User: The target is a bacterial PilZ domain-containing protein: MELETDMERRWSDRLHVALDAVLLPQDSPLERCRTRDIGLEGAFLCTRQPRFRTGTRLDVEFLVPRDGELARRCLPALVIHHAEDGLGVMFLAFDQQTFRSIEELVYGTASLRLGAGN
The starting nanobody, numbered sequentially along the chain, is: QVQLQESGGGLVQAGGSLRLSCAGSGRWSEVNGVAWFRQAPGKEREFVSSIRFTVGRTVYRDSVKGRFTIARDNAANAVYLQMNSLKPEDTAVYYCAAIGYRDADVYWGQGTQVTVSS

Predicted complex (target, then binder):
């Protein structure tokens, strides 16, 4: 039985935005890049000849807008997808502050959302 | 820590079905989710499906959506992948990976071979 719910759609929602990002692998030099899109479960990161194979665990750091400033958010991720111009990652863990930042970015309007975040 | 054992692989005709199991031992209560990956000979490993335990969210690569179903059996400390309408391009070694809660460690199984003949 296939049932499309609002919850499943929201988990797959992606904001198409170019955020400054840094790939932080454990045993190789960091790589600066930009997102193509970001959602609650992951992001697509623009890089020309992806260096990281599917199954690679790395940290990703994003600069996310918050109250007129840029906030630095870092979270662990797993590479799950390759494309000609980048790679997709799945976020492995969420601290509360980072989850709320991504949620506000993806689902927020230009104005501040009251009572957002969980 | 967490030890994983895949099972349920084998040889099957195109259009057939298989059910893979990823059984965990050790500190299974500290696992936040499971992901399935696969790797065909001479190809890069690719993501297949994942389930996140805390919210029950499932994710599928596009090429398997509607054919594969991932589900948790908490009583058995296991996750299974039901694979229906199998195609020759699904031939691969399938690996499960468990994702830890606190430090987002990833624990890999040894893999189980799936072969789909024409």
């Amino acid at each position: 039985m296939e049932l499309e719910t609002d919850m499943e759609r929201r988990w797959s929602d992606r904001l198409h935005v170019a955020l400054d990002a840094v790939l932080l692998p454990q045993d190789s030099p960091l790589e600066r890049c930009r997102t193509r899109d970001i959602g609650l479960e992951g992001a697509f990161l623009c890089t020309r000849q992806p260096r990281f194979r599917t199954g690679t665990r790395l940290d990703v750091e994003f600069l996310v807008p918050r109250d007129g400033e840029l906030a630095r958010r870092c979270l662990p991720a797993l590479v799950i997808h390759h494309a000609e111009d980048g790679l997709g990652v799945m976020f492995l863990a969420f601290d509360q502050q980072t989850f709320r930042s991504i949620e506000e970015l993806v689902y927020g309007t230009a104005s501040l959302r009251l009572g957002a975040g969980n | 820590q967490v030890q994983l054992q895949e099972s349920g692989g084998g040889l099957v005709q195109a259009g057939g079905s298989l059910r893979l199991s990823c059984a965990g031992s050790g500190r299974w209560s500290e696992v936040n989710g499971v992901a399935w990956f696969r790797q065909a000979p001479g190809k890069e490993r690719e993501f297949v499906s994942s389930i996140r335990f805390t919210v029950g969210r499932t994710v599928y690569r596009d090429s398997v959506k509607g054919r594969f179903t991932i589900a948790r059996d908490n009583a058995a400390n296991a996750v299974y992948l039901q694979m229906n309408s199998l195609k020759p391009e699904d031939t691969a070694v399938y690996y499960c990976a468990a994702i830890g809660y606190r430090d987002a460690d990833v624990y890999w199984g040894q893999g189980t071979q799936v072969t789909v003949s024409s």

Model: Every structure and outcome here comes from computer prediction, not from laboratory measurement.

User: Is the valine 106 to arginine variant predicted to bind the target more strongly?

Model: No, it is predicted to bind far more weakly. Val106, in the nanobody's CDR3, lies at the edge of contact with the target's Arg57, Leu78 and Leu92. With arginine, no reliable complex emerges. A long, positive side chain probably fits poorly beside two leucines and another positive charge. The starting design remains the current lead.

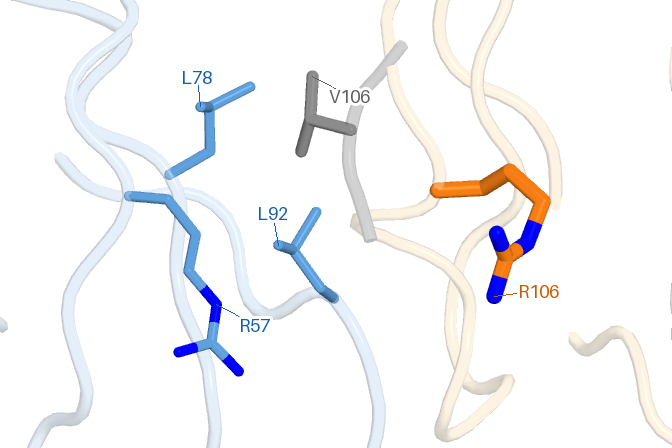
Valine 106 to arginine, with the old side chain gray, the new one orange, and target Arg57, Leu78 and Leu92 blue. Dashes in these pictures mark polar contacts in a single prediction; a bond that most other predictions lack is treated as absent in the text.

User: Does pairing serine 50 to glutamine with aspartate 103 to glutamate cost us any binding?

Model: Yes, predicted binding drops. In CDR2, Ser50 only grazes the target's Met90, while glutamine presses against it. In CDR3, Glu103 keeps the backbone hydrogen bond to target Arg57 and adds contact with Pro76 and Ala93. The extra contact brings no benefit, and this pair alone cannot show which replacement is responsible.

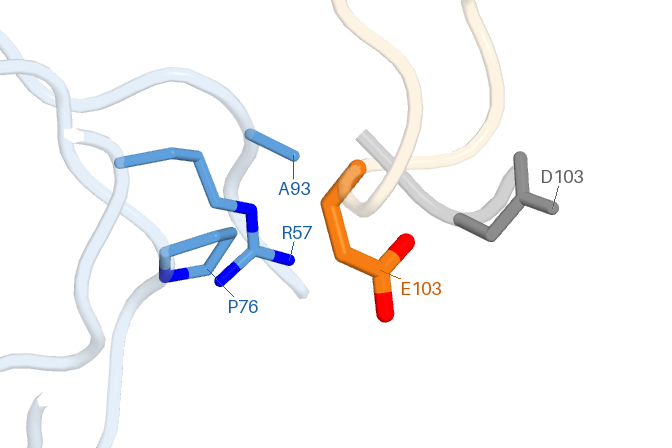
Aspartate 103 to glutamate, with target Arg57, Pro76 and Ala93.

User: Does aspartate 103 to glutamate alone improve binding?

Model: No, it is predicted to be roughly neutral. Either residue makes the backbone hydrogen bond to target Arg57, which needs no particular side-chain length. That points to Gln50 as the likelier problem in the pair. Neither replacement is kept.

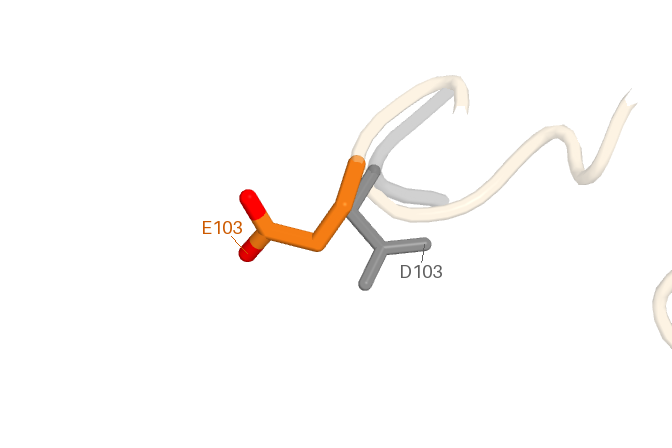
Aspartate 103 to glutamate, with no target residue near enough to draw.

User: Is the arginine 52 to glycine variant expected to keep, gain or lose binding?

Model: It is expected to lose a great deal. Arg52, in CDR2, forms a salt bridge with the target's Glu41 and hydrogen bonds to the backbone of Phe91 and Leu92. Glycine offers nothing in their place and may loosen the loop, and the model finds no dependable binding arrangement.

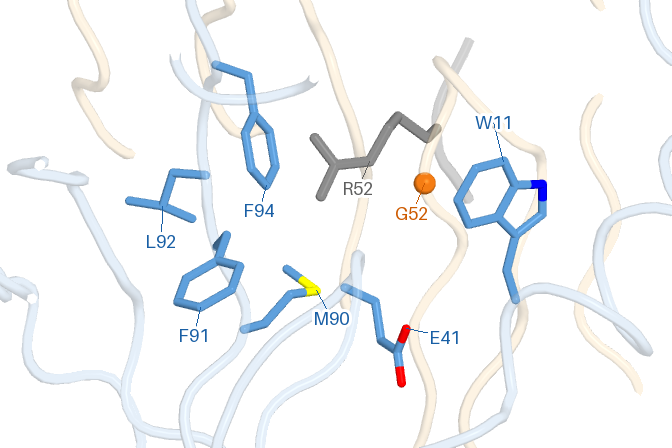
Arginine 52 to glycine, with target residues including Glu41, Phe91 and Leu92.

User: Is the asparagine 32 to tyrosine variant a stronger binder than the current lead?

Model: No, it is predicted to be weaker. Asn32, in CDR1, just brushes the target's Leu92, whereas tyrosine rests against Leu92 and Ala93. The added contact does not explain the loss, though the ring may be too bulky beside this target loop.

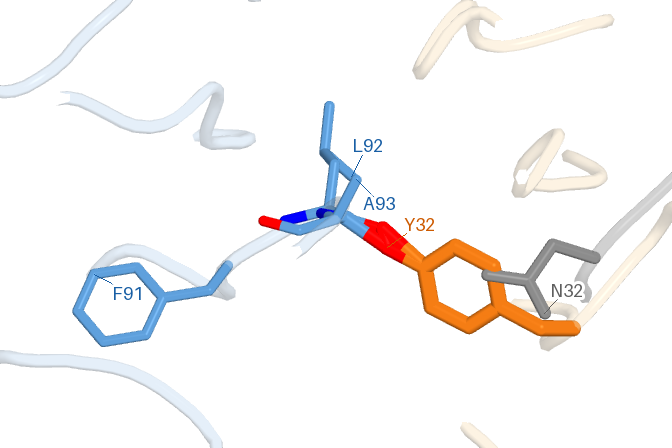
Asparagine 32 to tyrosine, with target Phe91, Leu92 and Ala93.

User: Is a variant with both arginine 52 to tyrosine and arginine 57 to lysine predicted to bind more strongly?

Model: No, predicted binding is much weaker, and the complex cannot be placed with confidence. Both of these CDR2 arginines form salt bridges with the target's Glu41, and the nanobody's Arg57 also lies against target Trp11. Tyrosine lacks the charge, and lysine lacks arginine's flat, hydrogen-bonding tip. Either replacement, or both, could be responsible.

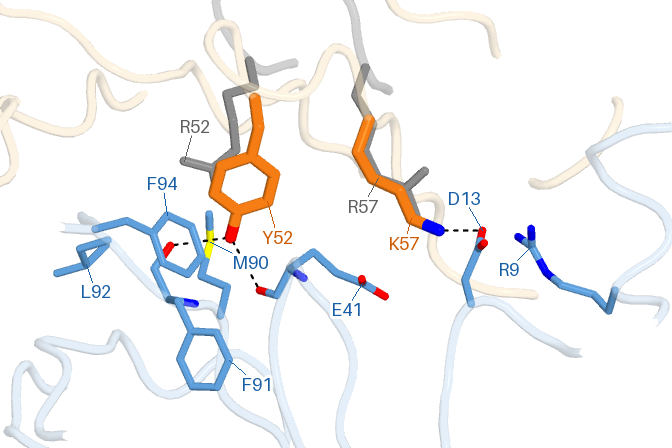
Arginine 52 to tyrosine and arginine 57 to lysine, with target residues including Glu41, Phe91 and Leu92.

User: Does serine 50 to aspartate cost us anything in binding?

Model: Yes, some binding is lost in the prediction. Aspartate makes fuller contact with the target's Met90 than serine does, but it puts a charge against a greasy side chain. Shedding water from that charge probably costs more than the contact returns.

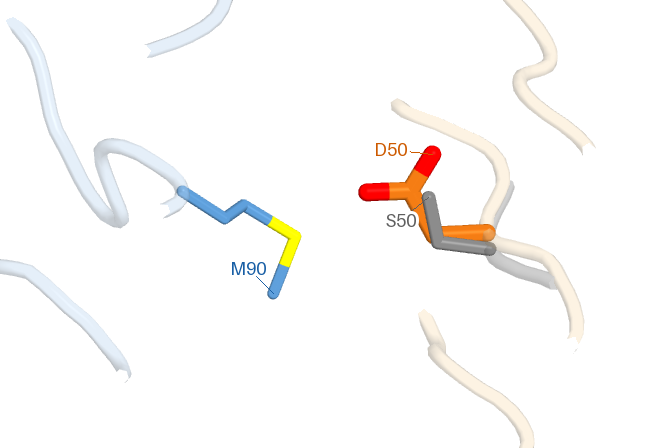
Serine 50 to aspartate, with target Met90.

User: Does serine 50 to glutamate improve binding?

Model: No, it makes predicted binding far worse, leaving no trustworthy model of the complex. Taken with aspartate and the glutamine pair, this suggests that the space by target Met90 suits a small, uncharged residue. Ser50 stays.

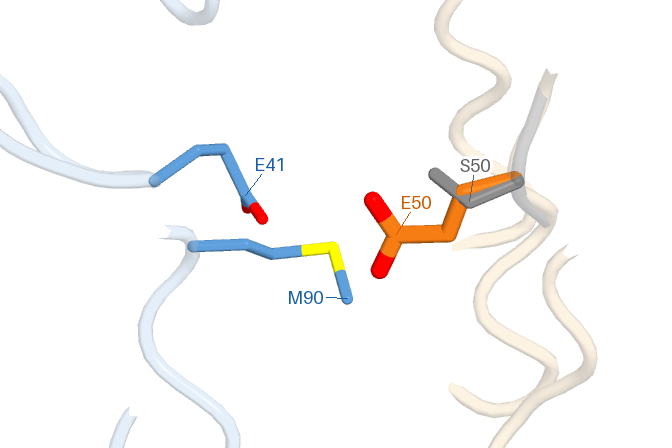
Serine 50 to glutamate, laid onto the earlier design's pose, with target Glu41 and Met90.

User: Should the alanine 104 to valine variant keep, gain or lose binding?

Model: It is predicted to lose binding. At this CDR3 position, both residues make a backbone hydrogen bond to target Arg57 and nestle against Pro76. The contacts leave the loss unexplained, although branched valine may crowd a spot that alanine already fills.

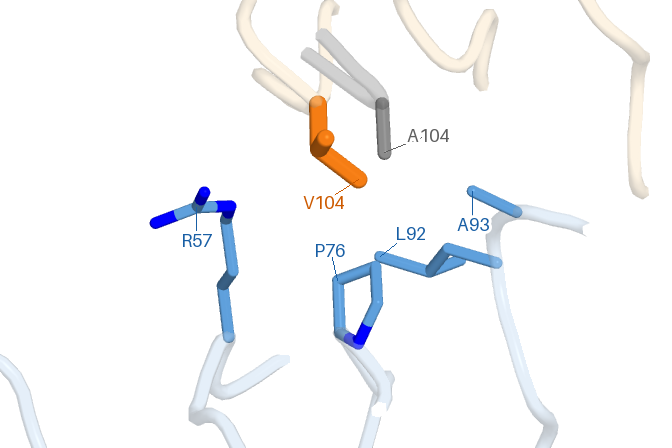
Alanine 104 to valine, with target Arg57, Pro76, Leu92 and Ala93.

User: Is the asparagine 32 to glutamate variant a stronger binder than the current lead?

Model: No, the two are predicted to be equivalent. Like asparagine, glutamate only skims the target's Leu92. This CDR1 position seems to tolerate a flexible polar side chain better than tyrosine's ring. Asn32 is retained.

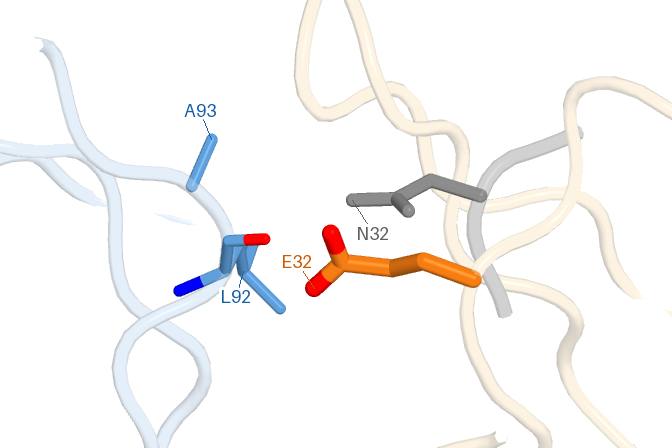
Asparagine 32 to glutamate, with target Leu92 and Ala93.

User: Is the arginine 52 to serine variant predicted to bind more strongly?

Model: No, it appears weaker in the prediction. Serine makes no lasting contact with the target, so the salt bridge to Glu41 and the hydrogen bonds to Phe91 and Leu92 disappear. As with glycine, the residue is probably too small to offer anything in exchange. The starting design is still the current lead.

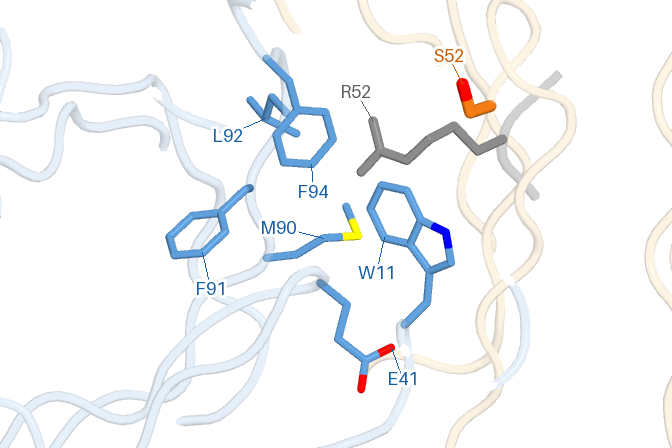
Arginine 52 to serine, with target residues including Glu41, Phe91 and Leu92.

User: Does combining valine 55 to glycine with valine 59 to leucine cost us any binding?

Model: No, it gains predicted binding and becomes the current lead. Both replacements are in CDR2. Gly55 gives up valine's contact with the target's Trp11, while the longer Leu59 reaches Met90, which Val59 does not. Elsewhere, the nanobody's Phe37 gains contact with target Gly55, Ser50 with target Met90, and Val106 with target Arg57. This suggests that the nanobody settles more closely onto the target's strands, though neither replacement can be credited alone.

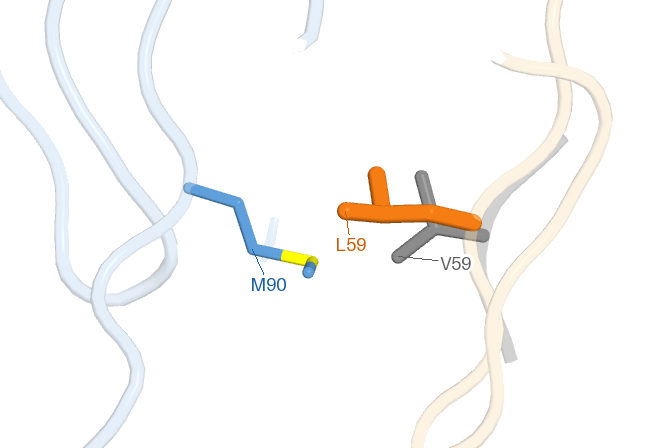
Valine 59 to leucine, with target Met90.

User: Does tyrosine 101 to arginine improve binding?

Model: Yes, the prediction improves, and Arg101 joins Gly55 and Leu59 in the current lead. Before and after, this CDR3 residue makes only glancing contact with the target's Ala93, so the contacts do not account for the gain. An effect on loop shape or overall charge is possible.

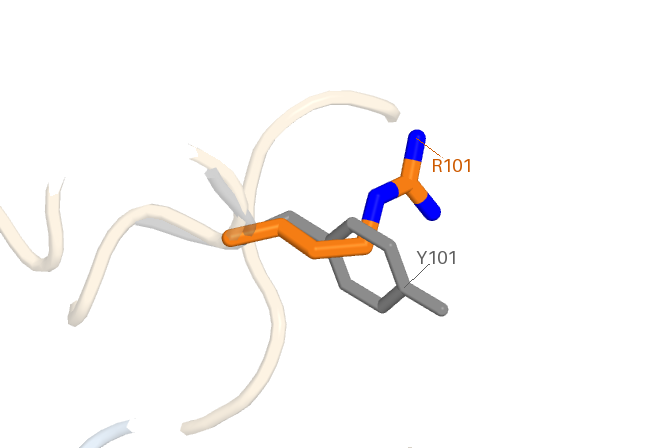
Tyrosine 101 to arginine, with no target residue near enough to draw.

User: Is the arginine 52 to isoleucine variant expected to keep, gain or lose binding?

Model: It is expected to gain binding, and it becomes the current lead. Going into this variant, Arg52 still bonds to the backbone of target Phe91 and Leu92 but no longer has its salt bridge to Glu41. Isoleucine trades those hydrogen bonds for hydrophobic contact with Met90. Unlike glycine or serine, it plausibly has the bulk to cover that surface. Those two were made in the starting design, however, so isoleucine's advantage may depend on the intervening replacements.

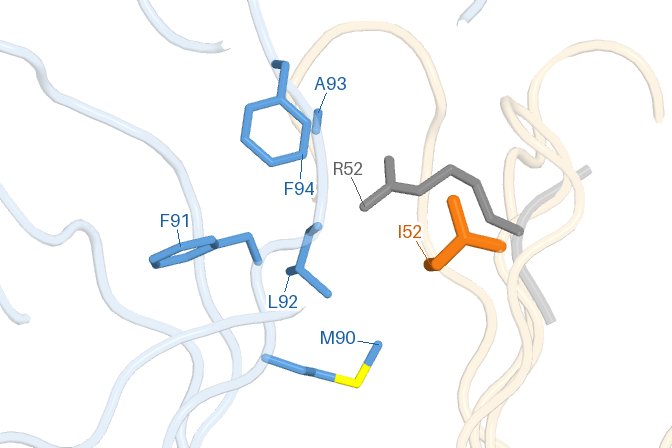
Arginine 52 to isoleucine, with target residues including Met90, Phe91 and Leu92.

User: With those replacements in place, is the aspartate 103 to glutamate variant a stronger binder than the current lead?

Model: No, predicted binding is again equivalent. The backbone hydrogen bond to target Arg57 persists, and the longer side chain adds no contact. Asp103 stays.

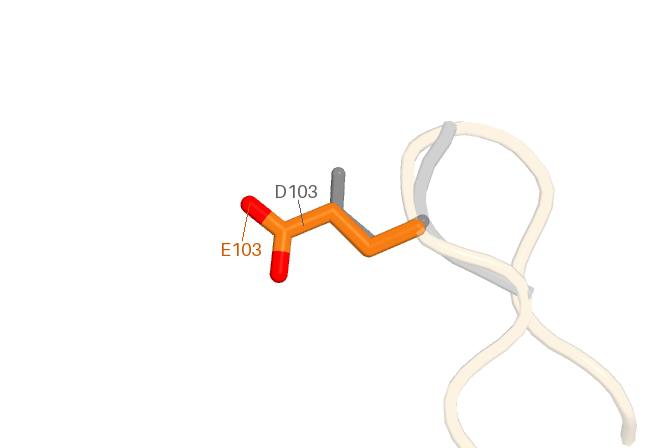
Aspartate 103 to glutamate, with no target residue close enough to appear.

User: Is the valine 106 to lysine variant predicted to bind more strongly?

Model: No, it is predicted to bind much more weakly, with no credible docked structure. In the current lead, Val106 sits against the target's Arg57. Lysine, like arginine earlier, brings length and positive charge to that spot, so repulsion, crowding or both are likely causes.

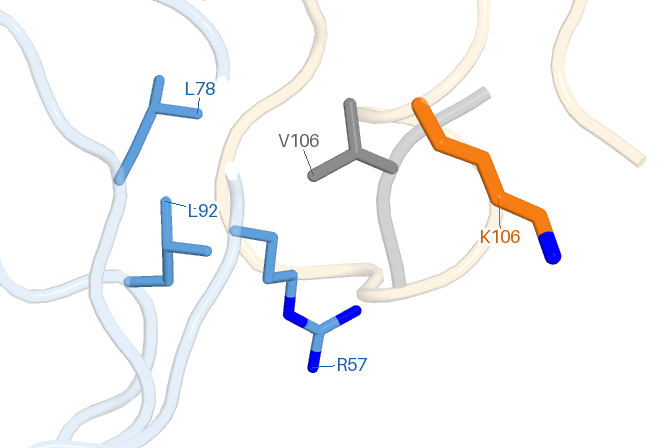
Valine 106 to lysine, with target Arg57, Leu78 and Leu92.

User: Does isoleucine 52 to arginine, together with glycine 55 to valine, cost us any binding?

Model: Yes, predicted binding falls. These reversions restore some starting contacts: Arg52 bonds to the backbone of target Phe91, Val55 meets Trp11, and the nanobody's Arg57 regains its salt bridge to Glu41. But Ile52's contact with Met90 is gone, which may matter more. The shares of the two replacements are not separated, and the current lead stands.

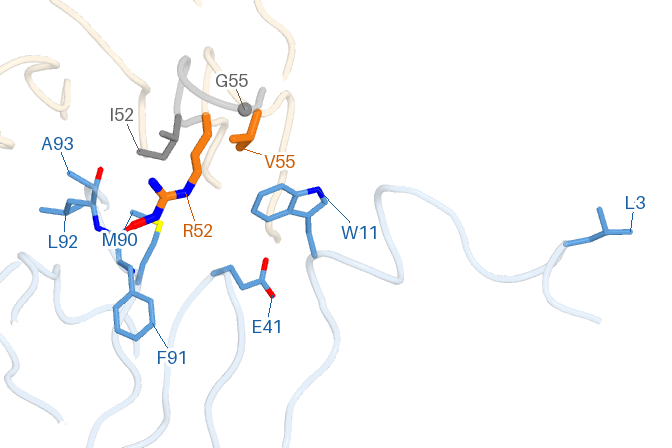
Isoleucine 52 to arginine and glycine 55 to valine, with target residues including Trp11, Glu41, Met90 and Phe91.

User: Does aspartate 105 to glutamine improve binding?

Model: No, it is roughly neutral in the prediction. Either residue at this CDR3 position only brushes the target's Arg57, so the negative charge seems to contribute little. Asp105 is retained.

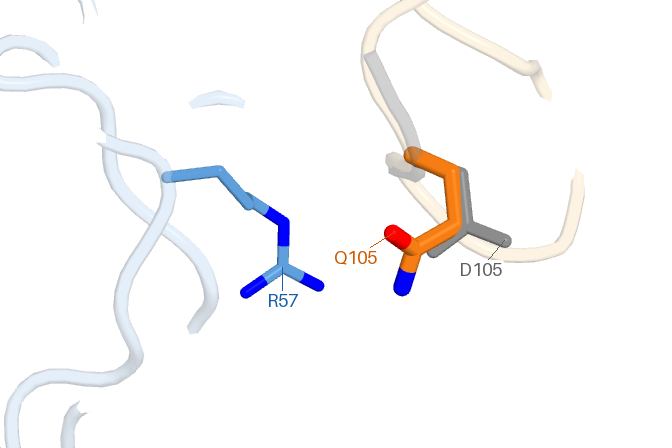
Aspartate 105 to glutamine, with target Arg57.

User: Which design comes out best overall?

Model: The best combines arginine 52 to isoleucine, valine 55 to glycine, valine 59 to leucine and tyrosine 101 to arginine. It is predicted to bind far better than the start, with a confidently modelled interface.

Its sequence is: QVQLQESGGGLVQAGGSLRLSCAGSGRWSEVNGVAWFRQAPGKEREFVSSIIFTGGRTLYRDSVKGRFTIARDNAANAVYLQMNSLKPEDTAVYYCAAIGRRDADVYWGQGTQVTVSS

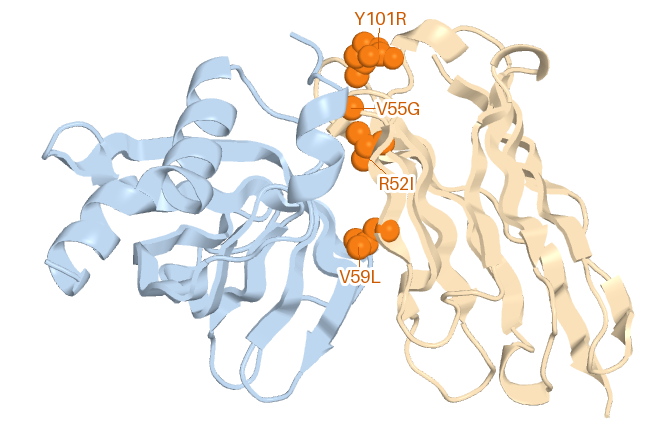
The final complex, with the target pale blue, the nanobody pale orange, and side chains that differ from the start as orange spheres.

User: What does this target want from a binder?

Model: The predictions favor close, largely hydrophobic contact along its strands, supported by backbone hydrogen bonds. The nanobody's framework supplies aromatic side chains, none of them varied here: Phe37 against target Thr54, Gly55 and Leu78, Phe47 against Ile80, and Trp108 against Gly55.

In CDR2, the predictions favor a small, uncharged Ser50 and a hydrophobic Ile52 against target Met90. The nanobody's Arg57 lies on target Trp11 and bonds to the Phe91 backbone, and salt bridges to Glu41 appear dispensable in this setting. Gly55 and Leu59 help as a pair, although Leu59's contact with Met90 is not evident in the final model.

In CDR3, Ile99 covers target Leu92, and little Ala104 fits against Pro76 and Leu92. Residues 103 and 104 make backbone hydrogen bonds to target Arg57, with compact, uncharged Val106 alongside. Arg101 is favored for reasons the contacts do not reveal, while glutamate at 32 or 103 and glutamine at 105 make little difference.

The predictions argue against long positive side chains at 106, acidic or larger polar ones at 50, very small ones at 52, valine at 104 and tyrosine at 32. Added contact alone is not enough, since several variants touch more of the target and still fare worse.